Side-chain chemistry of a minibinder against an IS66 Orf2 protein

The site on the IS66 family element Orf2 protein from Gammaproteobacteria posed a problem of mixed chemistry: a binder had to cover hydrophobic side chains while accommodating the polar and charged groups among them. All structures and binding outcomes described here were computed, and none came from an assay.

Target sequence: MLMPHAIWLAREPTDMRRGIDTLTRLADEYLPSPLPPGTAVVFCNKARSRIKVLQWDKHGVWLCTRRLHQGHFTWPRPGDTAWPLTAEQFAWLTKGVDWQQVEGLDLPGWET

Starting minibinder, 85 residues: DRNVRVDVEIIDEDGNLELEMTFFGLVVGYTDDFNLDKFKGIPEFLDLFISDLGENTYEVRVRIYDADTGEKLKEKTFTFYYLPQ

Modelled complex:
Amino acid sequence: MLMPHAIWLAREPTDMRRGIDTLTRLADEYLPSPLPPGTAVVFCNKARSRIKVLQWDKHGVWLCTRRLHQGHFTWPRPGDTAWPLTAEQFAWLTKGVDWQQVEGLDLPGWET
Amino acid sequence: DRNVRVDVEIIDEDGNLELEMTFFGLVVGYTDDFNLDKFKGIPEFLDLFISDLGENTYEVRVRIYDADTGEKLKEKTFTFYYLPQ
């Protein structure tokens, strides 16, 4: 499996019922083009209880859904542009850990 | 050549769906004897999400469909035990 080279967070809340074709078109609208193969785009619902990770390359598209048992994801406030992360920063985000310990992440634009 | 949908579900001992993934892609030369081992990258991608799972024995269900017709082509199930760090 390929780890993503770049991860982008969609800042607008997203309807999690949308399928892979619709989410792919949304990713193309949010992101600077062209993006390298292996780039991932992450969508979050309004309640911030569920994310979908879209990753594509020359072979196809993976869509992975993760739901929190309790609590919510820390996420950037809504806006027109996607928010870039490294894989390490994203790993901390998905674990729901203390954001104060994540270096390089701009928290003033985020909801905790 | 065949467009496929691969659904992957991780289910705990109580039947709760903890994680789900879907792949859409073109598989060149697909036949009815398609080998699921060709998707060996799936476990590494899952590392981003597994750390939040609780201690449990998990069932992984893999289903492969023809993406154009919806026909189920293959299904396979695995189990693993997970103890959080």

In this first baseline, the binder's second strand paired through the backbones of Glu20, Thr22 and Phe24 with target Thr65, Leu63 and Val61. Its helix laid Phe45 and Phe49 against target Val53 and Cys64. Each variant was made from the baseline, the best design up to that point, and all substitutions were in the binder.

Glu20 to Gln with Phe23 to Val seemed to hurt predicted binding. The variant could not be placed reliably, leaving its contacts unknown. Valine may have been too small to replace the ring against target Gly60 and Trp62, although either strand substitution could have been responsible.

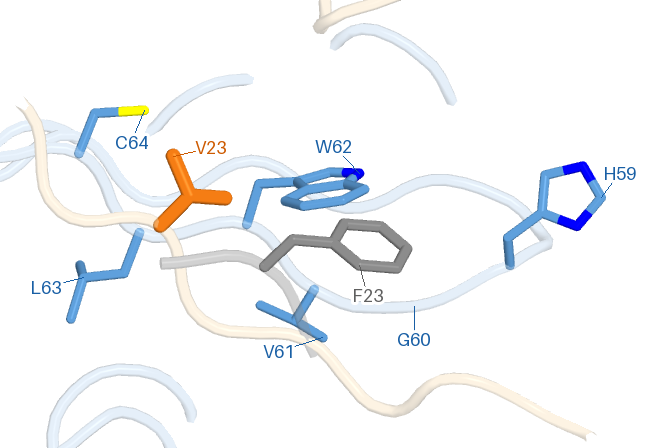
Phe23 to Val, with the old side chain gray, the new one orange and target His59 through Cys64 blue. Dashes in these pictures mark polar contacts in a single prediction; the description keeps to bonds found in a majority of the models.

If tested, Gly25 to Lys with Leu53 to Met would be expected to trail the baseline. Strand residue Gly25 had only grazed target His59 and Gly60, and loop residue Leu53 had no lasting contact. Lysine might have crowded the strand, but no dependable pose showed this.

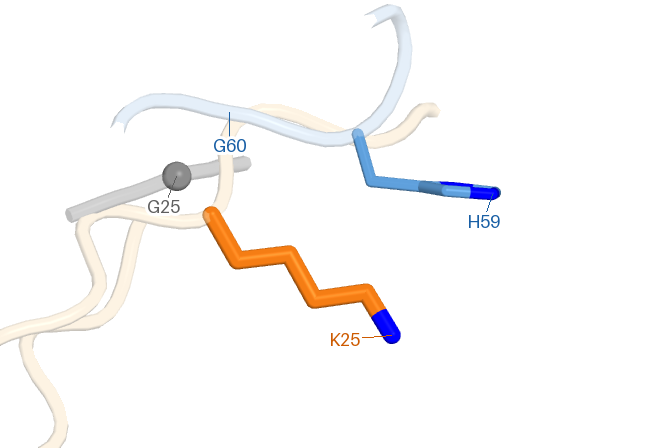
Gly25 to Lys beside target His59 and Gly60.

With Leu19 to Thr, Lys40 to Val and Glu44 to Phe, the predicted interaction was undermined, and the pose became uncertain. Only Glu44, on the helix, had made substantial contact, including a hydrogen bond to the backbone of target Met1 that a phenyl ring could not reproduce.

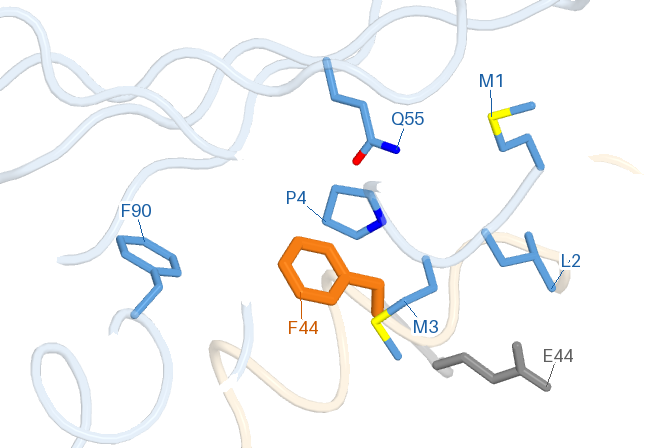
Glu44 to Phe with target Met1 through Pro4, Gln55 and Phe90.

Glu18 to Asn with Ile42 to Arg appeared to weaken modelled binding. Binder Glu18 had hydrogen-bonded to target His69, and Ile42 had rested on target Trp62. Shortening one and charging the other plausibly disturbed these contacts, though no trustworthy placement emerged.

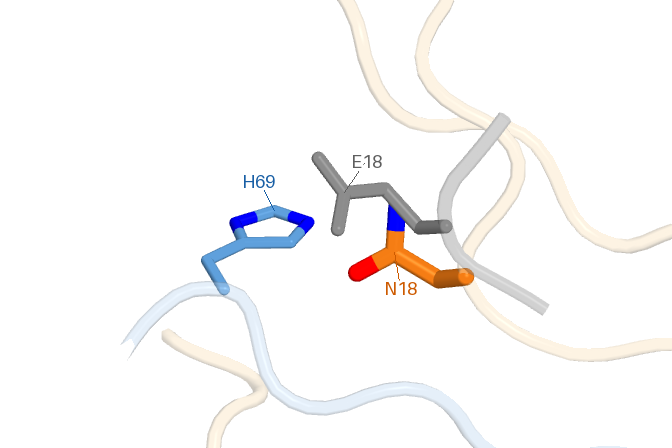
Glu18 to Asn beside target His69.

Phe49 to Val with Asp52 to Lys was predicted to fall behind the baseline. The helix lost a ring that had covered target Ile51, Val53, Cys64 and Arg66, and its salt-bridge partner for Arg66 became positive. Without a reliable pose, poorer packing and repulsion remained conjectures.

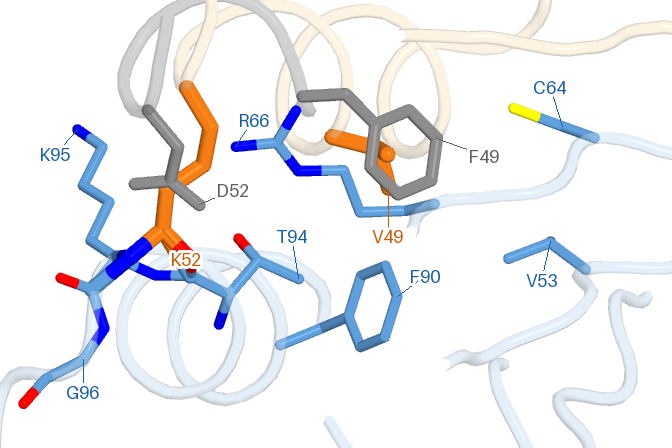
Phe49 to Val and Asp52 to Lys with target Val53, Cys64, Arg66 and Lys95.

Through Phe45 to Trp and Asp52 to Ser, the computed interaction was reinforced. The larger ring kept its contacts with target Val53, Gln55 and Cys64, reached Pro4 and Phe90, and hydrogen-bonded to Gln55. Binder Ser52 replaced the salt bridge to target Arg66 with a hydrogen bond, suggesting that charge was dispensable there. Both substitutions entered the baseline.

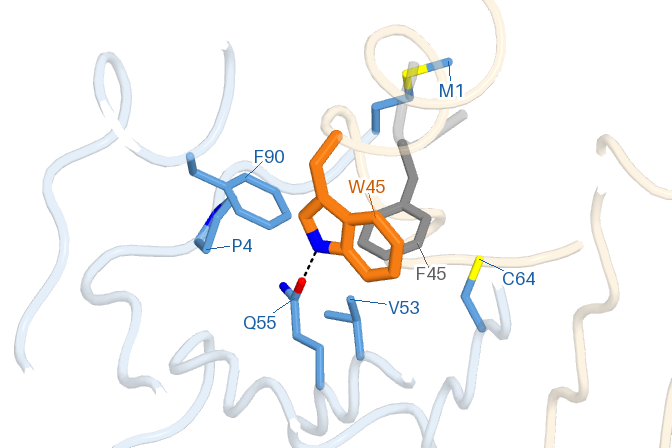
Phe45 to Trp among target Pro4, Val53, Gln55, Cys64 and Phe90.

Phe24 to Ile with Thr31 to Asn seemed to help predicted binding, and both were kept. Binder Ile24 preserved the backbone pairing with target Val61 and the packing against target Ile20, which binder Thr22 now also touched. Loop position 31 still made no stable contact. The branched side chain may have suited the strand, but its effect was not isolated.

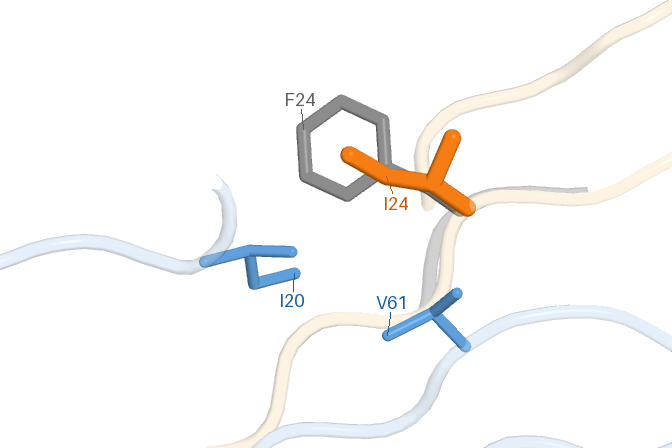
Phe24 to Ile with target Ile20 and Val61.

In a test, Leu26 to Tyr with Leu46 to Phe would be expected to finish behind the baseline. Position 26 still only brushed target His59, while binder Phe46 packed more fully against target Cys64. Binder Glu44 lost contact with target Leu2, perhaps because the added bulk shifted the helix.

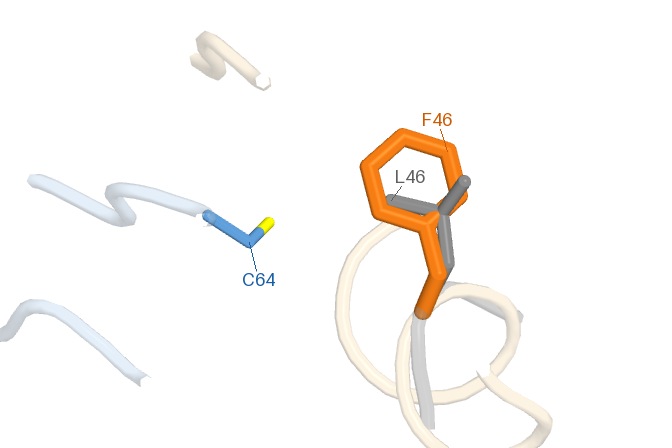
Leu46 to Phe beside target Cys64.

After Phe39 to Ile and Glu44 to Tyr, predicted binding was essentially undisturbed, and neither was kept. Loop position 39 still met target Trp62, while binder Tyr44 paired with the backbone of target Leu2 and lay against Met3 and Pro4. Losses elsewhere, including binder Glu18's salt bridge to target Arg66, may have offset the gains.

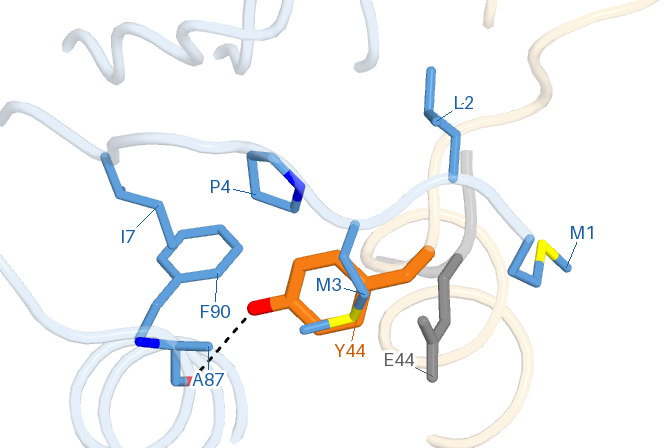
Glu44 to Tyr with target Met1 through Pro4 and Phe90.

Leu19 to Tyr, Pro43 to Lys and Leu46 to Gln together appeared to impair modelled binding. Position 19 retained target Cys64 but lost Arg66, while the newly polar helix positions 43 and 46 left target Trp62 and Cys64, respectively. Reduced packing was a plausible cause.

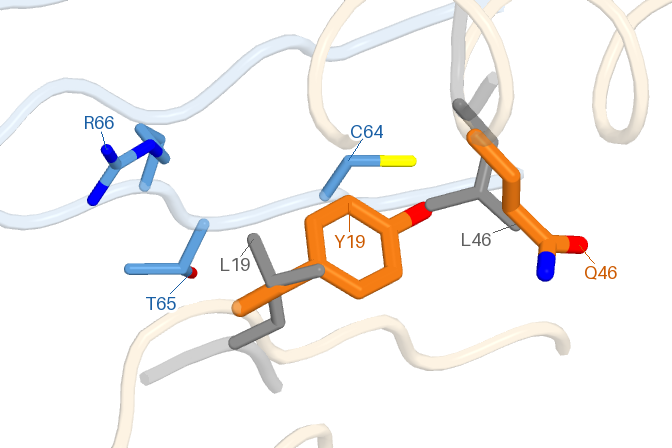
Leu19 to Tyr and Leu46 to Gln with target Cys64, Thr65 and Arg66.

Glu18 to Arg, Glu20 to Pro and Ile42 to Leu were predicted to leave the design far behind the baseline. No credible pose emerged, but arginine reversed the charge that had paired with target Arg66, and proline lacked the amide hydrogen for regular strand pairing at target Thr65. The exchange beside target Trp62 was chemically milder.

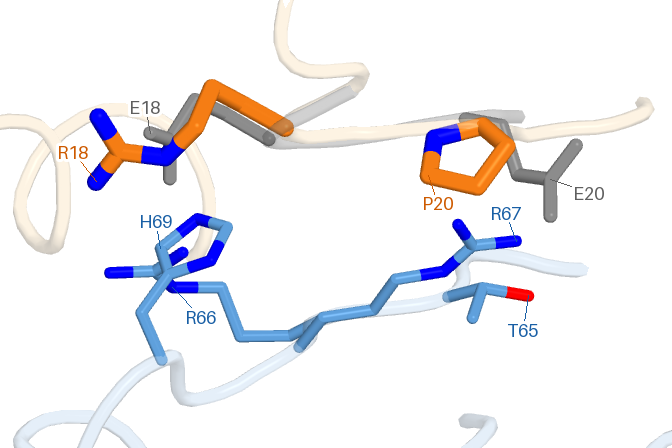
Glu20 to Pro and Glu18 to Arg, laid onto the earlier design's pose, with target Thr65, Arg66, Arg67 and His69.

Leu17 to Glu with Phe23 to Tyr seemed not to matter for predicted binding, so the baseline stood. Loop position 17 still skimmed target Arg67. Binder Tyr23 lay against target Gly60, Val61 and Trp62, much as phenylalanine had, and its hydroxyl made no hydrogen bond to the target.

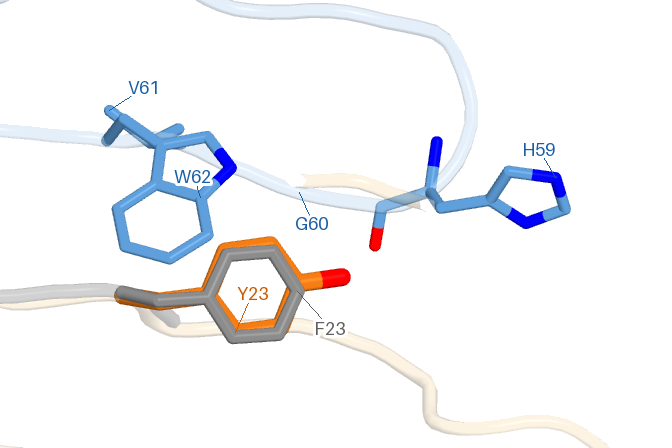
Phe23 to Tyr with target His59 through Trp62.

If tested, Phe23 to Tyr, Pro43 to Gln and Glu44 to Tyr together would be expected to come out far ahead, and all were carried forward. Binder Tyr23 now hydrogen-bonded to target Asp57 and the Gly60 backbone. Binder Tyr44 extended its packing from target Leu2 to Met1 and Gln55, hydrogen-bonding to the latter, while position 43 released target Trp62. Each tyrosine had appeared in an earlier variant without net benefit, so the gain probably depended on the combination, perhaps with proline's removal letting the helix resettle.

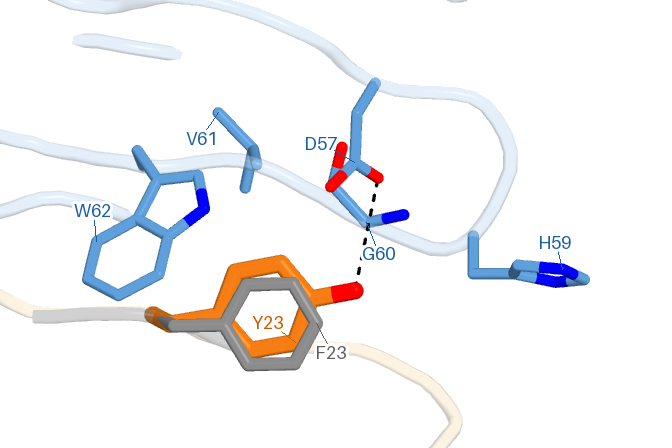
Phe23 to Tyr with target Asp57 and His59 through Trp62.

Owing to Tyr23 to Lys and Phe49 to Ile, the modelled interaction was severely undermined. Binder Lys23 lost the tyrosine's hydrogen bonds and touched only target Trp62. Binder Ile49 kept target Arg66 but lost Ile51, Cys64 and Thr94. Neither replacement appeared to cover the surface as a ring had.

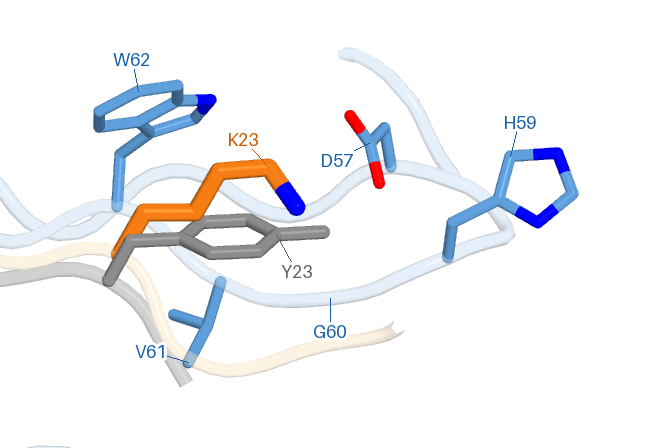
Tyr23 to Lys with target Asp57 and His59 through Trp62.

Leu19 to Val with Gly54 to Ser appeared to make little difference to computed binding, and neither was retained. The shorter valine largely withdrew from target Arg66, and loop position 54 remained without steady contact. New packing of binder Met21 against target Cys64 may have compensated.

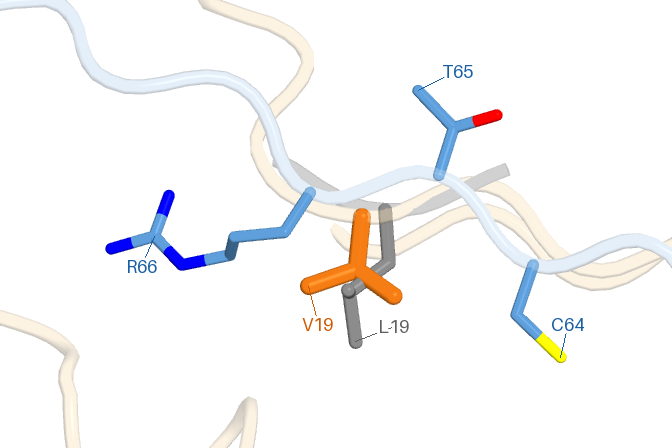
Leu19 to Val with target Cys64, Thr65 and Arg66.

Glu20 to Ile with Ile24 to Asp was predicted to lag behind the baseline. Both positions kept their backbone hydrogen bonds, but binder Asp24 gave up packing against target Ile20 and brought a negative charge near target Asp21, a likely source of repulsion.

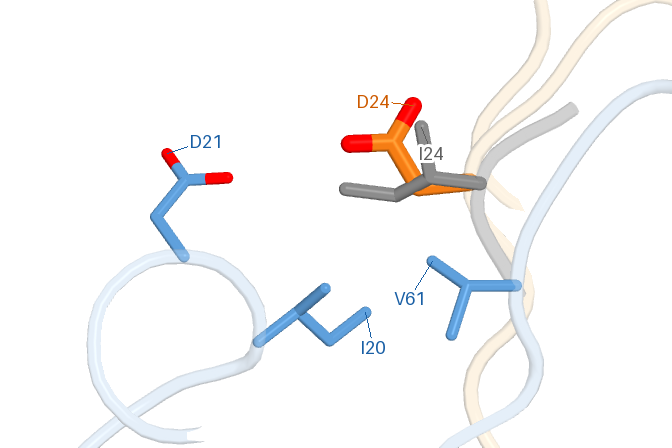
Ile24 to Asp with target Ile20, Asp21 and Val61.

The best design overall carried Tyr23, Ile24, Asn31, Gln43, Tyr44, Trp45 and Ser52. Its interface was modelled with confidence, and it was predicted to bind far better than the start.

Final sequence: DRNVRVDVEIIDEDGNLELEMTYIGLVVGYNDDFNLDKFKGIQYWLDLFISSLGENTYEVRVRIYDADTGEKLKEKTFTFYYLPQ

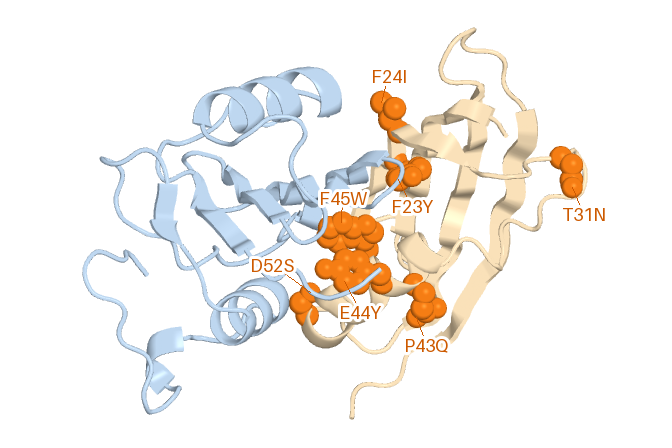
The final complex, with the target pale blue, the binder pale orange and side chains that differ from the start as orange spheres.

Taken together, the predictions favored a binder strand whose positions 20, 22, 24 and 26 paired with the backbone of target Thr65, Leu63, Val61 and His59. Along it, they favored glutamate at 18 for target Arg66 and His69, tyrosine at 23 for target Asp57 and Trp62, and a hydrophobic residue at 24 for target Ile20. On the helix, the preferred set was tyrosine at 44 and tryptophan at 45 around target Gln55, leucine at 48 against target Phe90, phenylalanine at 49 over target Ile51 and Cys64, and a small hydrogen-bond acceptor at 52 for target Arg66. They disfavored proline in the paired strand, positive charge at 18 or 52, negative charge at 24, and loss of the rings at 23 or 49, although each of these was seen only alongside other substitutions.